The starting design is a 70-residue minibinder that lays its fifth strand alongside the PAN domain of the S-locus-specific glycoprotein from Brassica oleracea var. alboglabra.

Starting design: SNYLYVAKADVSIDDDDDDDDDDDDGDYDYRMSDASLWMDRETGNFLVVQGSRVRYLPKNKDFRMRIHRQ

Target: CGEGDGFLRMSQMKLPETSEAVVDKRIGLKECREKCVRDCNCTGYANMDIMNGGSGCVMWTGELDDMRKYNAGGQDLYVKVA

Folding the sequences together gives this model.
Amino acid sequence: CGEGDGFLRMSQMKLPETSEAVVDKRIGLKECREKCVRDCNCTGYANMDIMNGGSGCVMWTGELDDMRKYNAGGQDLYVKVA
Amino acid sequence: SNYLYVAKADVSIDDDDDDDDDDDDGDYDYRMSDASLWMDRETGNFLVVQGSRVRYLPKNKDFRMRIHRQ
């Protein structure tokens, strides 16, 4: 955890299971990224709602389960990488 | 090579139309457990590596993934 963390943008995704994800409706993607950087257990983040250019923050703190790569459509998922 | 390592992952074909054989995965080359997932930074295409096996994820199919905690 700490310095050197970066994120890889994965496009055309169905988001992972969100039953244990952390949701914050008040913040956008930039603040969501910063929140994920600060949380050593964060594994990835995404917009909660992609309408109107995107809003809200969803963060995962573990396994990214049941995510899907589509051949068209979907949304961006940002995965924390070393 | 432009591939960047993403994570350890399980990857399989999305089984939306899975009415194949009931006892085996009909396309076992696309079911890989605890594999290394890589992404091409220019194209966004994925490469899955498991031991000596290397598989490119085809663009014409949907895939289900599970990324393990790192």

All structures and binding outcomes here are computational predictions, not measurements. Binder residues F63, M65 and I67 pair backbone to backbone with the target stretch from L64 to K69, while R64 and R66 form salt bridges to target D66 and D65, respectively. Nearby, V6, M39 and F46 cover a hydrophobic patch at target L8 and M10. Residues belong to the binder unless marked as the target's, and each mutant is compared with the parent sequence, the best design so far.

Against the parent sequence, Y30M likely loses on binding. Neither side chain at this helix position steadily touches the target, yet the pose shifts and D14 loses its salt bridge to target R68. The effect is presumably indirect.

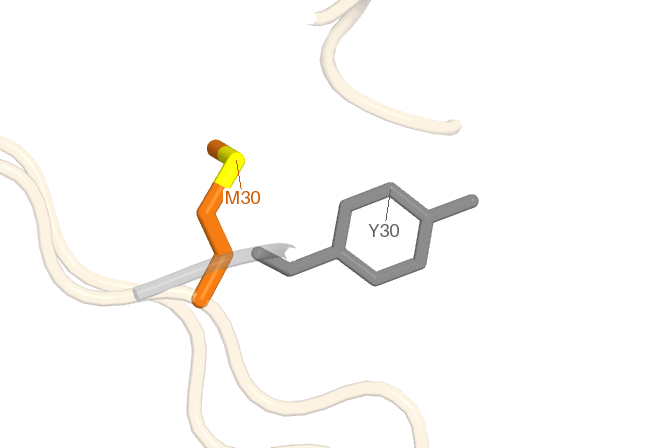
Y30M, with the old binder overlaid on the new pose, the old side chain gray and the new orange; target residues, blue in close-ups, are too distant to appear. Here and below, any dashes link polar atoms that lie close in one sampled model; the text counts only contacts that most of the models share.

Assessed next, R66P is predicted to underperform the parent sequence badly. The arginine lay against target E63 and D65; the mutant has no reliable placement. Proline removes the charge and probably distorts the pairing strand.

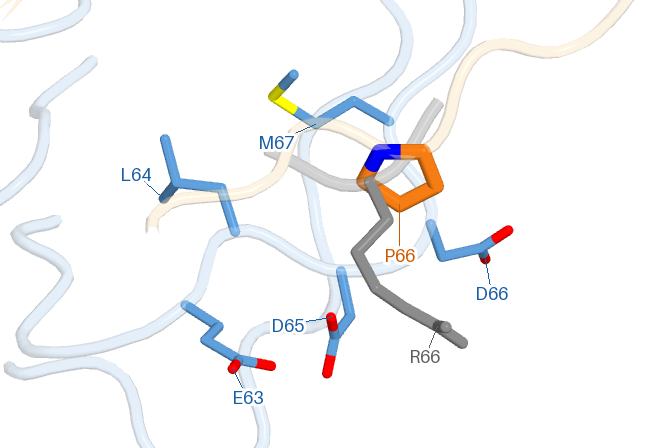
R66P beside target residues E63 through M67.

K59Y with R64N is modelled to bind more weakly, though with some doubt. The loop lysine only grazed target N71, whereas tyrosine lies along target K69, Y70 and N71. N64 trades the salt bridge with target D66 for a hydrogen bond to its backbone. The pose shifts, and neither substitution can be blamed alone.

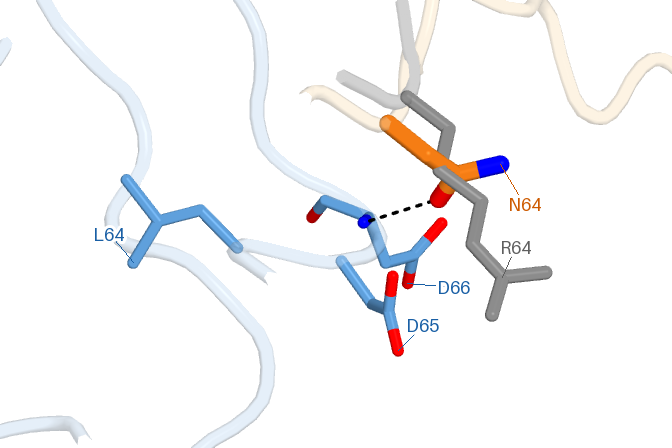
R64N near target L64, D65 and D66, with the old binder overlaid on the new pose.

Probably, M65Y with R66D leaves the binder holding far less tightly. No dependable pose emerges. Tyrosine may fit poorly where methionine met target M67 and K69, and aspartate may be repelled by target E63 and D65.

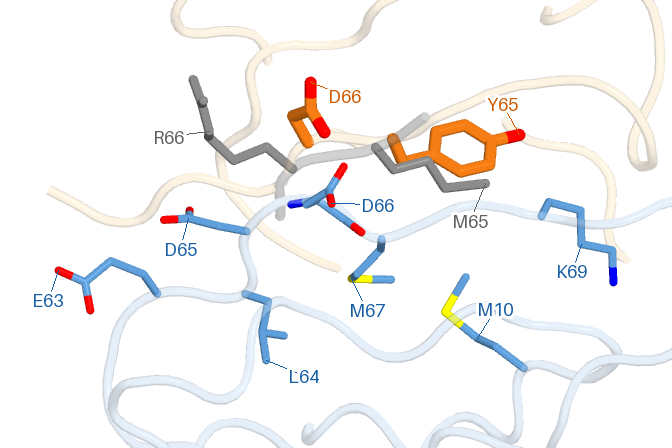
M65Y and R66D with target M10, E63 through M67, and K69.

D62E with R69A versus the parent sequence: far stronger in prediction, and both are carried forward. The longer glutamate keeps the loop's contact with target Y70 and the backbone of target N71, and adds a hydrogen bond to that asparagine's side chain. At the strand's other end, alanine gives up target N41 but still touches target G62. Better reach and reduced bulk could each contribute.

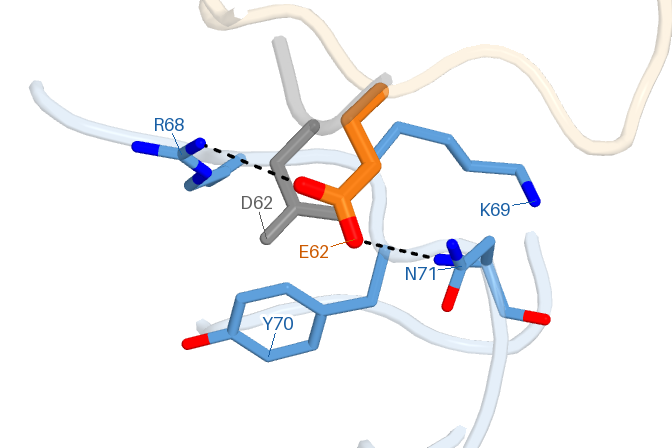
D62E beside target R68, K69, Y70 and N71.

Against this new parent sequence, M39F with E62N likely loses. Phenylalanine on the second strand meets target L8 as methionine did. The shorter asparagine drops the side-chain hydrogen bond to target N71, which suggests that reach matters, although the substitutions are not separated.

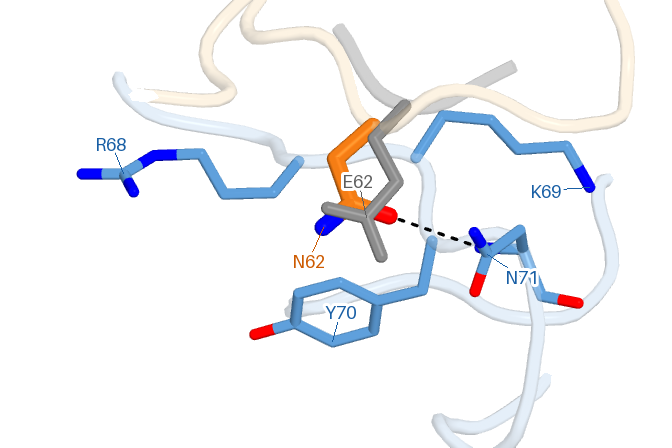
E62N beside target residues R68 through N71.

Assessed together, V6I and M65L are expected to underperform the parent sequence. I6, on the first strand, still touches target L8, while L65 keeps target M67 but loses target M10. E62 also loses a hydrogen bond to target N71. These contacts do not single out a cause.

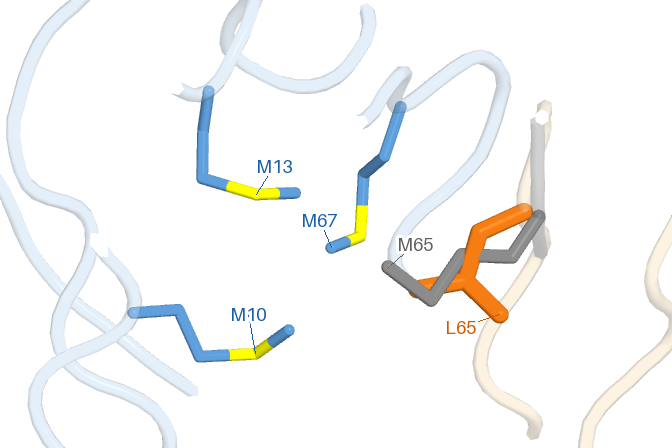
M65L among target M10, M13 and M67.

Evaluated alone, M65I is predicted to bind about as strongly as the parent sequence. Isoleucine loses target M10 but retains backbone pairing and side-chain contact with target M67, so a branched aliphatic residue seems adequate here.

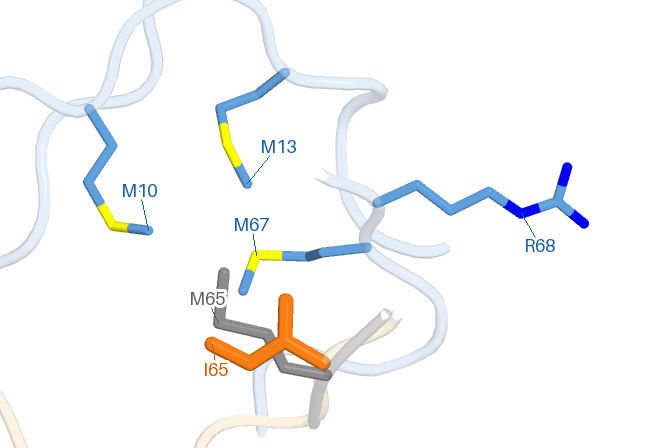
M65I with target M10, M13, M67 and R68.

M65K with A69N probably leaves binding much weaker, and the mutant finds no convincing pose. Lysine brings charge to where methionine nestled against target M10 and M67, plausibly a costly exchange. The larger, polar asparagine by target G62 may share the blame.

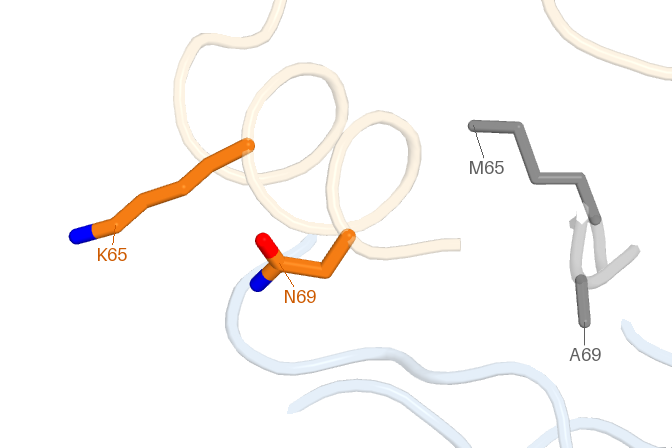
M65K and A69N, with the old binder overlaid on the new pose and no target residue within drawing range.

M65I with A69R versus the parent sequence: weaker, as computed. Since M65I alone is neutral, this points to the arginine. It still touches target G62 and adds a hydrogen bond to the backbone of target T61, but M39 and R41 leave target L8. Accommodating the long side chain may compromise the fit elsewhere.

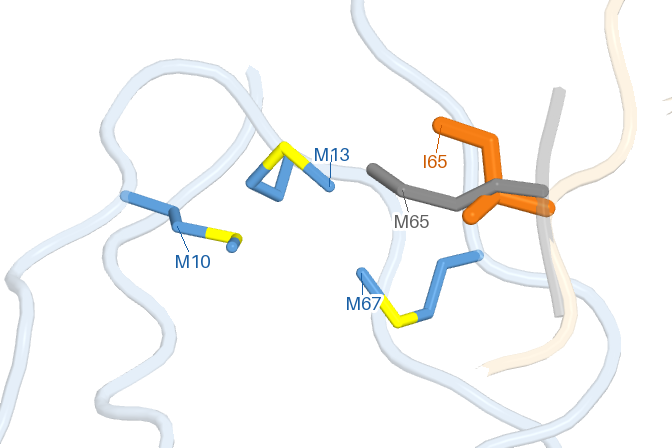
M65I among target M10, M13 and M67.

Against the parent sequence, V6I with L47R likely ties. Isoleucine extends the contact from target L8 to target M10, while position 47, on the third strand, makes no lasting contact before or after. Gains and losses elsewhere may cancel, and neither substitution is kept.

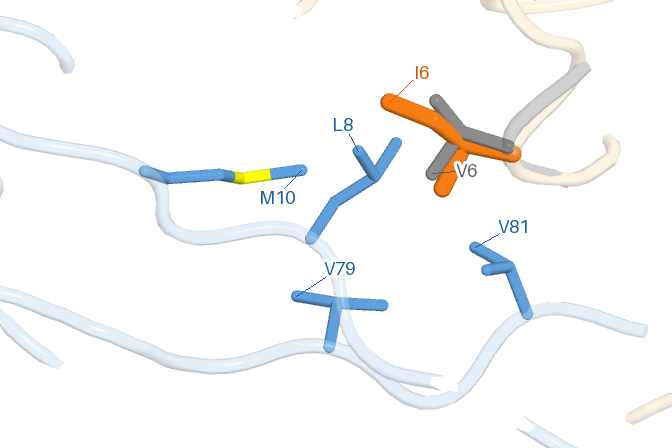
V6I with target L8, M10, V79 and V81.

Assessed by itself, M65L slightly outperforms the parent sequence in prediction and is carried forward. Leucine holds target M67 through backbone and side chain but loses target M10, so the contacts do not explain the gain. Its earlier loss apparently depended on the accompanying V6I.

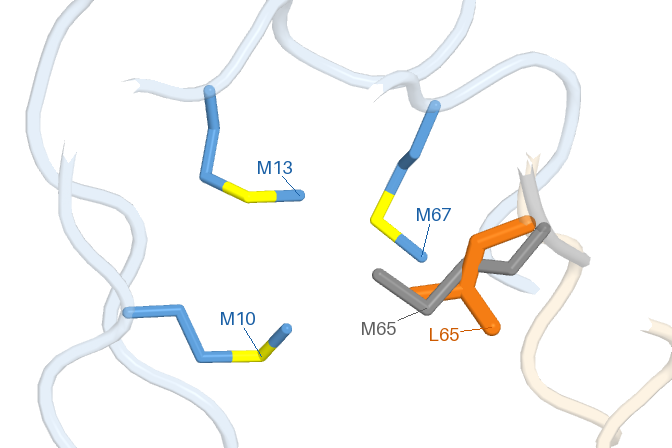
M65L beside target M10, M13 and M67.

Evaluated together, M39R and R66K are modelled to bind about as strongly as the parent sequence, which stays unchanged. R39 still leans on target L8, perhaps through its aliphatic stem. K66 keeps the salt bridge to target E63 and loses the one to target D65, suggesting that lysine can serve this acidic patch.

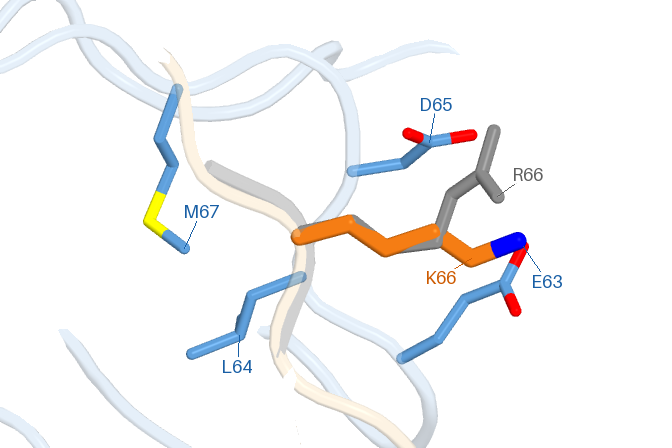
R66K with target E63, L64, D65 and M67.

Probably, E62Y with A69N leaves the binder gripping far less tightly, with no trustworthy pose. Tyrosine may not reproduce glutamate's fit at target Y70 and N71, or asparagine may sit badly by target G62. Both mutants carrying A69N fare poorly, but neither isolates it.

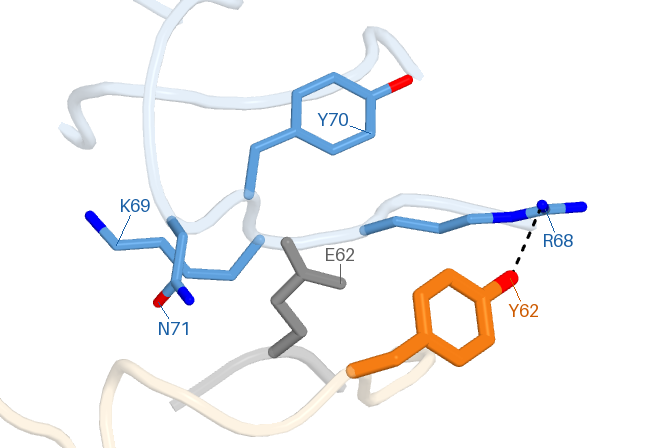
E62Y beside target residues R68 through N71.

V54T with K59A versus the parent sequence: slightly stronger in prediction, and both are kept. Position 54, on the fourth strand, has no persistent target contact either way. A59 preserves the hydrogen bond to target K69, which needs only the binder's backbone. Removing a positive charge near that lysine might help, but no new contact accounts for the gain.

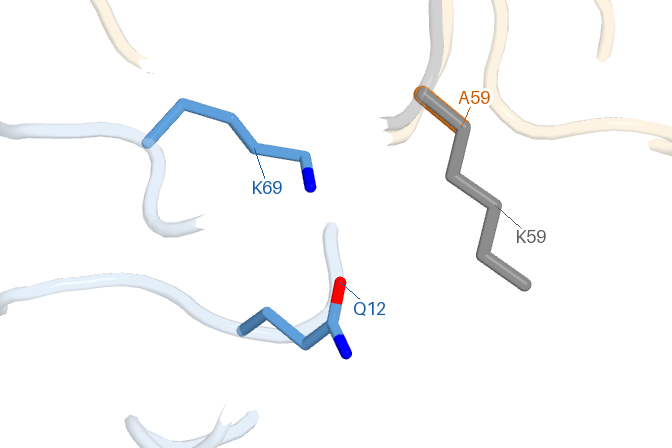
K59A with target Q12 and K69.

Against the parent sequence, F63E with R66K likely loses heavily, and its placement is uncertain. F63 both paired with and rested against target K69. Because R66K was tolerated alongside M39R, suspicion falls on replacing the strand-favoring aromatic residue with glutamate, though this is not tested alone.

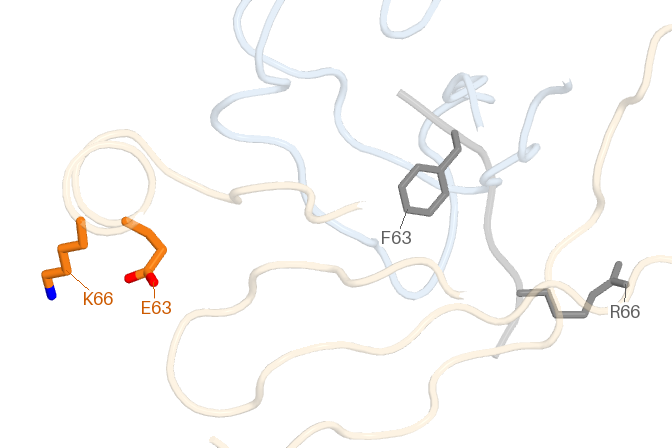
F63E and R66K, with the old binder overlaid on the new pose and no target residue within drawing range.

Assessed as a pair, R64Q and R66L are predicted to underperform the parent sequence by a wide margin, with no well-defined pose. Glutamine removes a like charge near target R68, but leucine cannot replace the salt bridges to target E63 and D65. That lost attraction is a plausible cause.

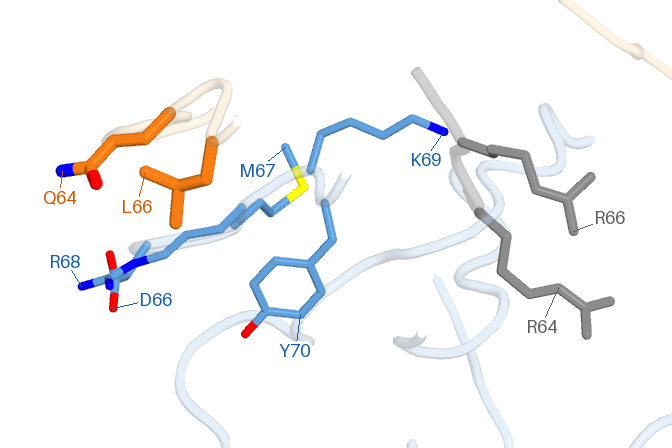
R64Q and R66L near target residues D66 through Y70, with the old binder overlaid on the new pose.

The best design overall carries V54T, K59A, D62E, M65L and R69A. Its interface is confidently modelled, and it is predicted to bind far better than the starting design.

Final design: SNYLYVAKADVSIDDDDDDDDDDDDGDYDYRMSDASLWMDRETGNFLVVQGSRTRYLPANKEFRLRIHAQ

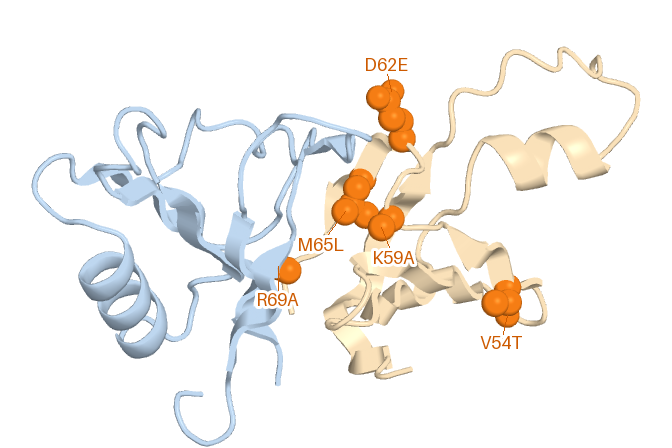
The final complex, with the target pale blue, the binder pale orange and the side chains that differ from the start as orange spheres.

For this target, the predictions favor a binder strand whose positions 63, 65 and 67 pair with the backbone of target K69, M67 and L64. They support keeping phenylalanine at 63 and a medium-sized hydrophobic residue at 65, with leucine marginally ahead. I67, never varied, sits against target L64, M67 and V79, while L4, M39 and F46 cover target L8 and M10. Position 66 appears to need a positive charge facing target E63 and D65. Flanking the strand, the favored combination is glutamate at 62, reaching target Y70 and N71, and a small alanine at 69 beside target G62.

The predictions argue most directly against proline at 66 and arginine at 69. From paired substitutions only, they also discourage acidic or hydrophobic residues at 66, lysine or tyrosine at 65, glutamate at 63, asparagine or tyrosine at 62, and asparagine at 69.